User: The target is a putative Xre family protein from Nostocales.

Target sequence: MNFTSMIEDNQQEQEKSPLRLLREEAGLTRPQVKQIIGVSERRQADWESGKAMPSAENIASLCRLYKVSLKTMFKSLGIDVSSIPNDE

Starting nanobody, numbered sequentially: QVQLQESGGGLVQAGDSLRLSCAASGRISSIFYSGWFRQAPGKEREFVAASFVENRYADSVKGRFTISRNNAKNTVYLQMNSLKPEDTAVYYCVALIQPEGSVPGPGGWRFYWGQGTQVTVSS

Backbone model:
């Protein structure tokens, strides 16, 4: 069952940030994200584990793809947004 | 050590309401994300609702389901109104938690999932 596999992934500490959950909220796998925005699965895994930071262009693409605000995306990447003014 | 326990599932009629609860137990420093996913037989798990920076909902449940919290009890709720047979599934809660005593920051955060609670909506 897919749920059991996700539990096993958590036990192996594959995810250290909410970014993976934002992808899962959107119902997307890493291969699907690769097909849509052209970013390799390895790079996606590095972002989701905190080993690397996406470029500004990739952040924008992720926001559009996952349908989240920049503030939500920055917080998912571990960036403190508490003093950043809201736009609208 | 840290565990999530869902409750509130059951068998109901279309149009009814249910409230699911997910209580986090153990020594907890912070909860960064709480959410609900569901899985119907023969289908892939799908997102339902999450409380993070803002509350987020799957399109199929917007306006009918509401996520909320009681921080004093480390409990997240899913109020499900106007239930439809399509809502039949096992509902799983998920949380991203910093246990007490773990390293501050993302290195100390851990995912936890509940065991699931069955919701069945008959027509």
């Amino acid at each position: 069952m897919n749920f059991t596999s996700m539990i096993e992934d958590n036990q192996q500490e594959q995810e250290k940030s909410p970014l993976r959950l934002l992808r899962e909220e959107a119902g997307l796998t890493r291969p699907q994200v690769k097909q849509i925005i052209g970013v390799s699965e390895r790079r996606q895994a590095d972002w989701e584990s905190g080993k690397a930071m996406p470029s500004a262009e990739n952040i924008a693409s992720l926001c559009r793809l996952y349908k989240v605000s920049l503030k939500t995306m920055f917080k998912s990447l571990g960036i403190d947004v508490s003093s950043i003014p809201n736009d609208e | 050590q840290v565990q999530l326990q869902e409750s509130g599932g059951g068998l109901v009629q279309a149009g009814d309401s249910l409230r699911l609860s997910c209580a986090a137990s153990g020594r907890i420093s912070s909860i960064f994300y709480s959410g609900w996913f569901r899985q119907a037989p023969g289908k892939e798990r799908e997102f339902v609702a999450a409380s993070f920076v803002e509350n987020r909902y799957a399109d199929s449940v917007k306006g009918r389901f509401t996520i909320s919290r009681n921080n004093a009890k480390n409990t997240v709720y899913l109020q499900m109104n106007s239930l439809k047979p399509e809502d039949t599934a096992v509902y799983y809660c998920v949380a991203l938690i910093q246990p007490e005593g773990s390293v501050p920051g993302p290195g100390g955060w851990r995912f936890y999932w509940g065991q699931g609670t069955q919701v069945t909506v008959s027509s």

Advisor: Every structure here, and every gain, loss or tie, is a computational estimate rather than a measurement.

User: What do R56K and R110A do? In CDR2, R56 forms a salt bridge with target E25 and hydrogen bonds to the backbone of Y66 and K67. In CDR3, R110 sits near the target's similarly charged K16.

Advisor: The mutant ranks lower, and its placement is too uncertain to read contacts. Lysine keeps the charge but may not reproduce arginine's several hydrogen bonds, though either change could be responsible.

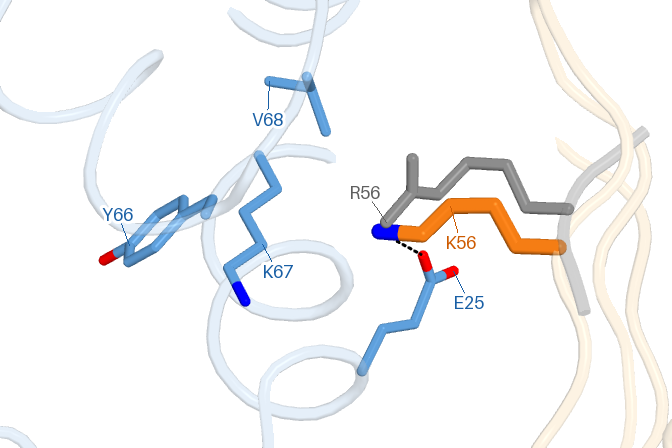
R56K beside target E25, Y66 and K67, with the old side chain gray, the new one orange and target residues blue. Dashes in these pictures mark polar contacts in a single prediction; the description keeps to bonds found in a majority of the models.

User: What about F52W with V53P in CDR2? F52 rests against target P18, T72, K75 and S76, and V53 against T72 and K75.

Advisor: This pair also ranks lower, without a reliable pose. Tryptophan may crowd the site, or proline may distort the loop.

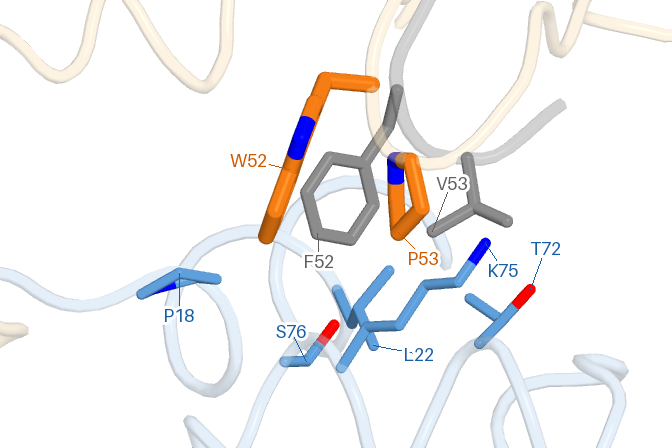
F52W and V53P near target P18, T72, K75 and S76.

User: And G107Y? This CDR3 glycine only grazes target K16.

Advisor: It ranks higher and becomes the baseline. Y107 lies against target G50, and the binder's L96 gains contact with target L21. The ring probably covers surface that glycine leaves bare.

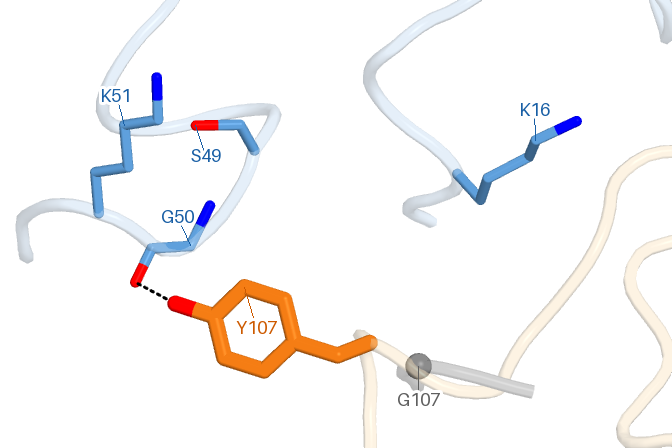
G107Y near target K16 and G50.

User: Suppose we combine V53T and Y107F. V53 touches target T72 and K75, and Y107 touches G50.

Advisor: That ranks lower, with no dependable model of the complex. One change adds a hydroxyl and the other removes one, and their effects cannot be separated.

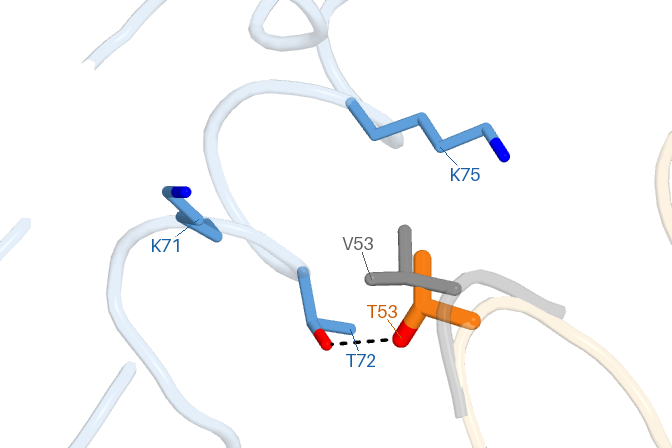
V53T beside target K71, T72 and K75.

User: How about V53E with G108A? V53 meets target T72 and K75, while G108 in CDR3 makes no lasting contact.

Advisor: The mutant ranks higher, and both changes carry forward. E53 lies along the target helix at K71, T72 and K75, forming salt bridges with both lysines. A108 stays clear. Charge pairing is a plausible reason, although an effect of alanine on the loop remains possible.

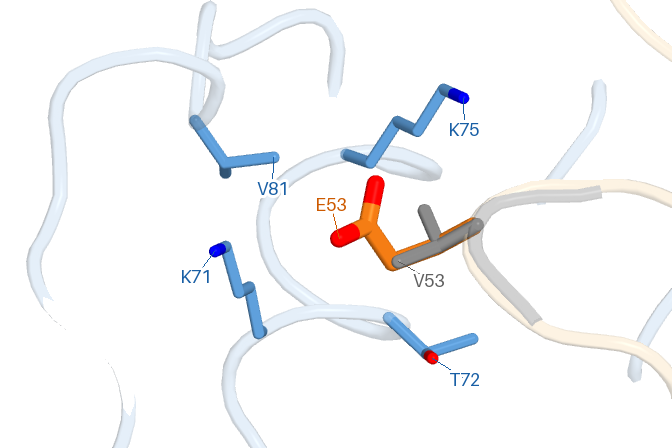
V53E beside target K71, T72 and K75.

User: Do Q98L and S102T matter? Neither CDR3 residue consistently touches the target.

Advisor: The ranking is about level, so the baseline stays. The replacements make no steady contact either, which may explain the tie.

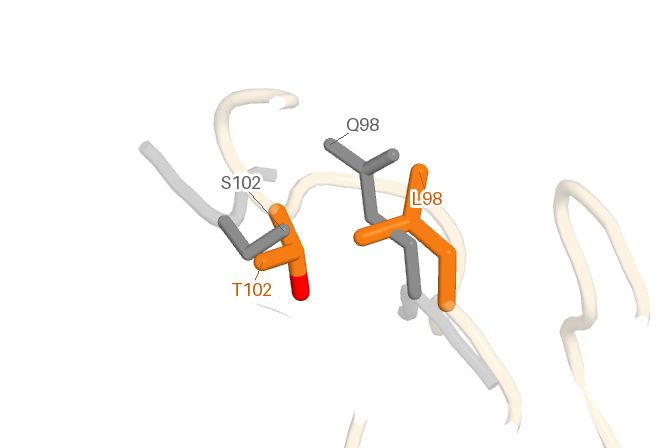
Q98L and S102T, with no target residue close enough to draw.

User: What if Q98L accompanies Y107G? Q98 is off the interface. In this baseline, Y107 touches target P18 and G50 and hydrogen bonds to the backbone of L77.

Advisor: It ranks about the same and is not adopted. Neither new residue engages the target, and the binder's F111 loses target L21. The contacts do not explain why these losses cost so little.

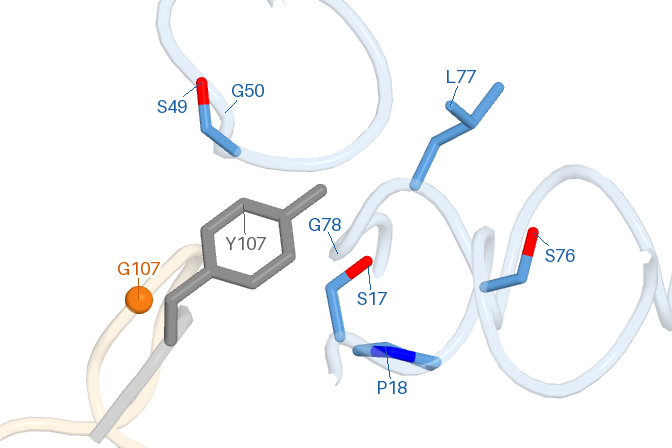
Y107G near target P18, G50 and L77.

User: What does Y112S do? This CDR3 tyrosine has no regular target contact.

Advisor: It ranks lower. S112 makes no contact either, but the binder's F32 loses target P18 and K75. The tyrosine may support the neighboring loops from within the nanobody.

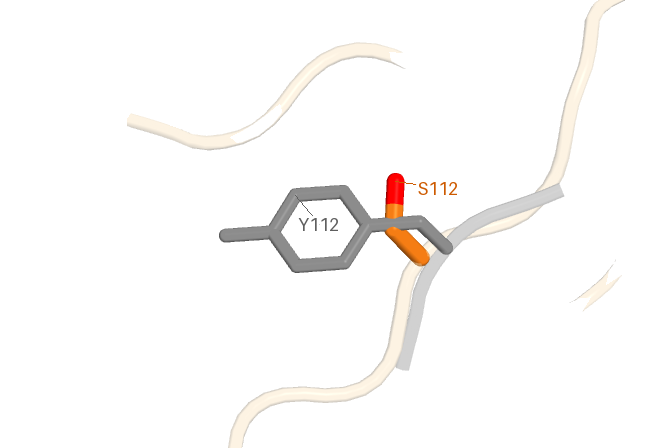
Y112S, with no target residue within drawing range.

User: And F111W, in CDR3? F111 sits against target K16 and L21.

Advisor: The mutant ranks far lower, and its position on the target is uncertain. The larger indole may not fit the space that phenylalanine occupies.

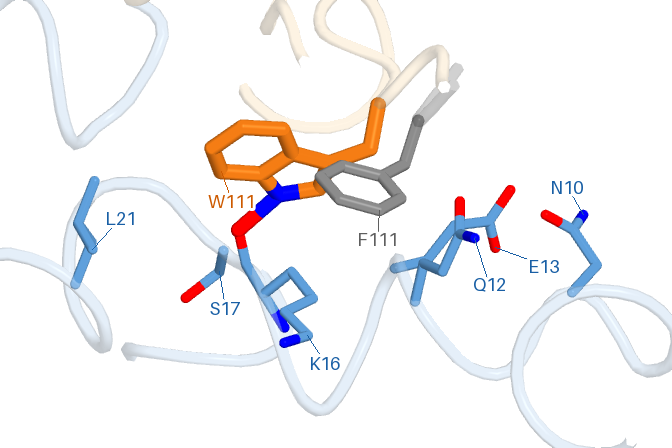
F111W near target K16, S17 and L21.

User: What happens with S102T and Y107G together? S102 is away from the target, while Y107 contacts target P18, G50 and the L77 backbone.

Advisor: This one ranks lower. Neither new residue holds a contact, though the binder's framework R45 picks up target F3. Losing the ring may hurt, but the same reversion ties when paired with Q98L, so tyrosine's benefit seems to depend on context.

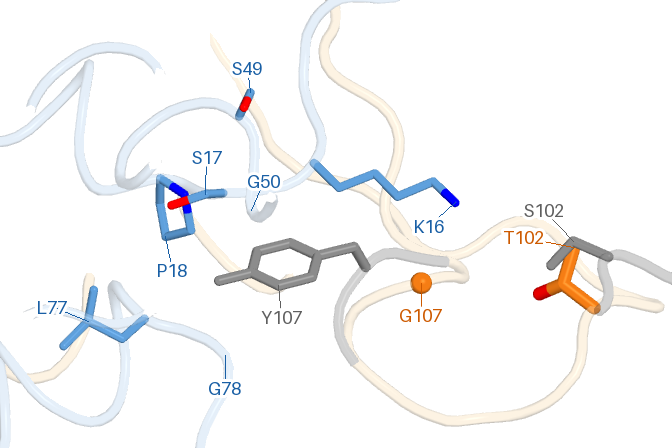
Y107G, made with S102T, near target P18, G50 and L77.

User: Consider F32Y with E54H. In CDR1, F32 touches target P18 and K75. In CDR2, E54 hydrogen bonds to target T72.

Advisor: Together they rank far lower, and no trustworthy pose emerges. The added hydroxyl may be hard to accommodate, or histidine may disrupt the hydrogen bond.

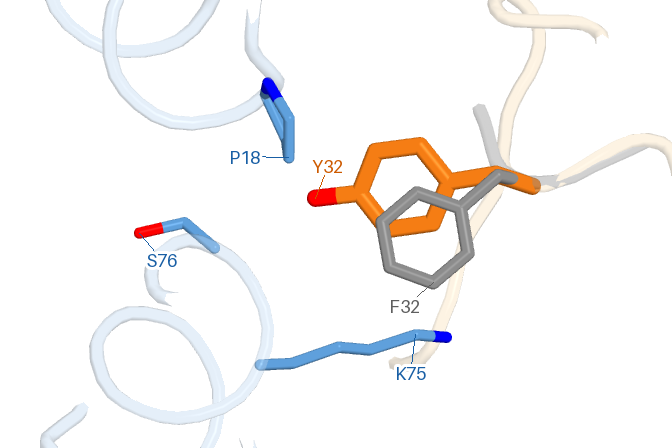
F32Y, overlaid on the baseline's pose, near target P18, K75 and S76.

User: How do E53D and F111L fare? E53 touches target T72 and pairs with K71 and K75, while F111 contacts K16 and L21.

Advisor: They rank lower. D53 keeps the salt bridge with target K75 and hydrogen bonds to T72, but loses K71. L111 keeps L21 but loses K16. Both side chains are smaller, so reduced reach at either position could be the cause.

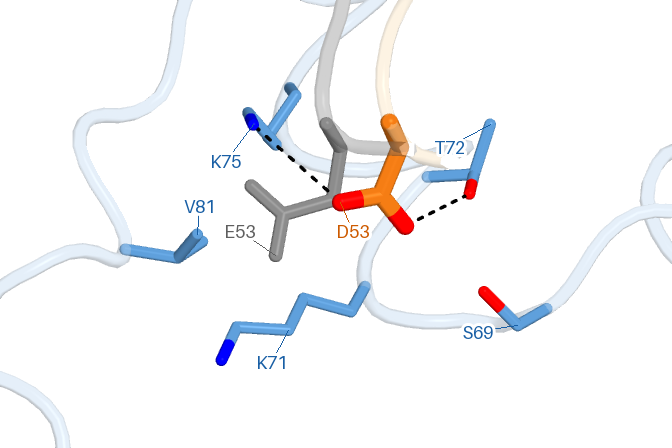
E53D beside target K71, T72 and K75.

User: What about A50H with S102T? A50 in CDR2 just brushes target E25, and S102 has no steady contact.

Advisor: The pair ranks higher and forms the new baseline. H50 presses against target E25 and hydrogen bonds to it, while the binder's framework F37 shifts from target E24 to E25. T102 makes no contact, so histidine is the likelier contributor, though it is never tested alone.

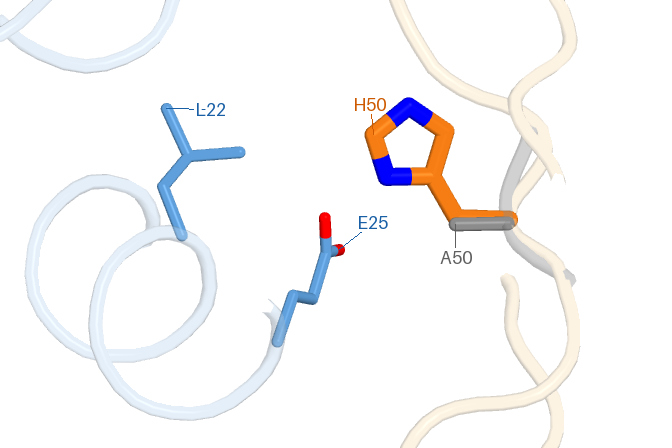
A50H beside target L22 and E25.

User: And P106G? This CDR3 proline rests on target G78.

Advisor: It ranks far lower, with no well-defined pose. Glycine removes both the ring and its backbone restraint, which probably loosens the loop.

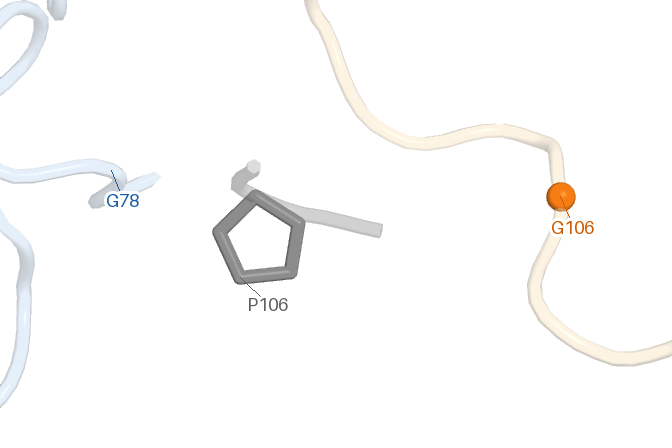
P106G, overlaid on the baseline's pose, near target G78.

User: What comes of H50R with E54Y? H50 hydrogen bonds to target E25, and E54 now only skims target S69 and T72.

Advisor: The mutant ranks far lower. R50 forms a salt bridge with target E25 and Y54 touches T72, but the pose shifts. Binder F37 moves back from E25 to E24, R45 pairs with E24, and F52 gains P18, while R56 loses V68. The bulkier side chains may displace the nanobody, outweighing the added contacts.

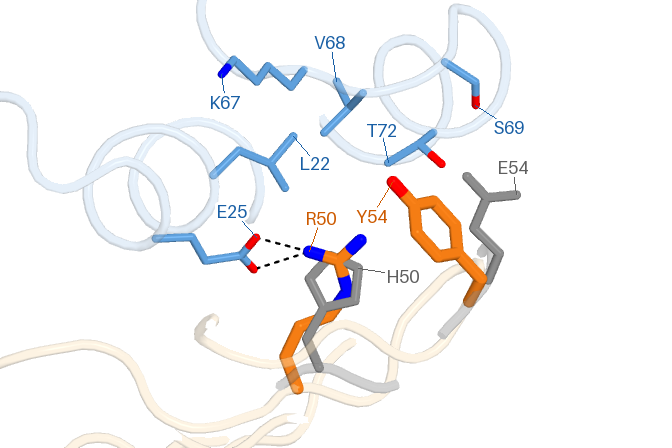
H50R and E54Y near target E25, S69 and T72.

User: What about E53L with P106L? E53 lies along target K71, T72 and K75, with a salt bridge to K75, and P106 touches G78.

Advisor: That ranks far lower, and the nanobody docks differently. L53 now meets target L22, E25 and V68, and L106 meets G50. Losing the charge pair, the proline's rigidity or both may undo the earlier arrangement.

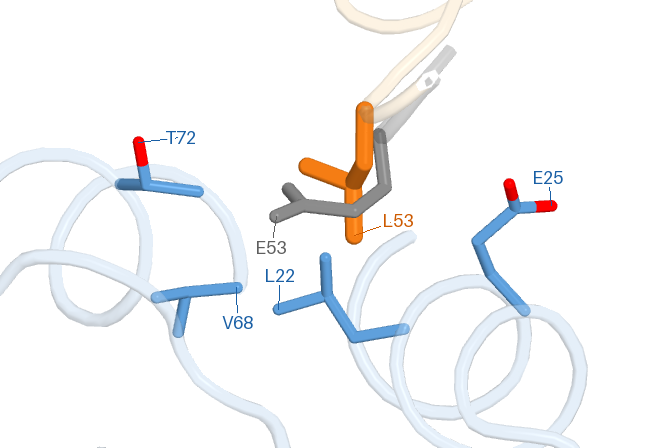
E53L near target L22, E25, V68 and T72, with the baseline overlaid on the mutant's pose.

User: Which design is best overall?

Advisor: The one carrying A50H, V53E, S102T, G107Y and G108A. It ranks far higher than the start, and its predicted interface is moderately confident.

Final sequence: QVQLQESGGGLVQAGDSLRLSCAASGRISSIFYSGWFRQAPGKEREFVAHSFEENRYADSVKGRFTISRNNAKNTVYLQMNSLKPEDTAVYYCVALIQPEGTVPGPYAWRFYWGQGTQVTVSS

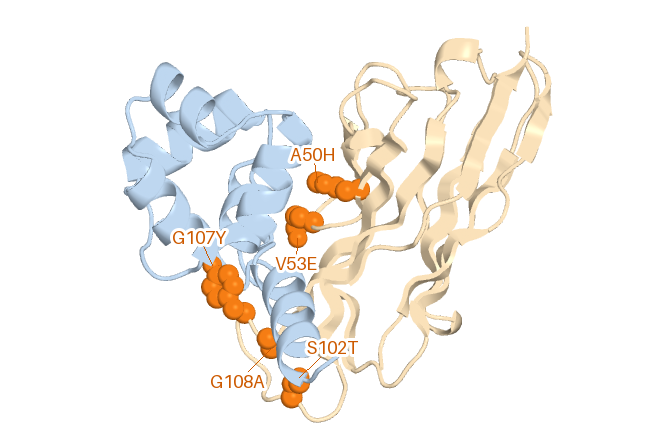
The final complex, with the target pale blue, the binder pale orange and side chains that differ from the start as orange spheres.

User: So what does this target want from a binder?

Advisor: The predictions favor surrounding target E25 with hydrogen-bonding and aromatic groups. Binder Y33 and H50 hydrogen bond to it, R56 supplies a salt bridge, and framework F37 and F47 lie against it. Along the target's K71, T72 and K75, they favor a long acidic side chain at binder position 53, beside the ring of F52.

Around target P18 and L21, the modelled interface relies on nonpolar contacts from binder F32, L96, W109 and F111. The predictions also favor a rigid P106 against target G78, an aromatic Y112 that seems to support the loops, and, less consistently, Y107 against target G50.

They argue most clearly against tryptophan at binder position 111, glycine at 106 and serine at 112. Replacing R56, enlarging F32, H50 or F52, putting a ring at 54, and shortening or neutralizing E53 also look unfavorable, but that evidence comes only from paired changes.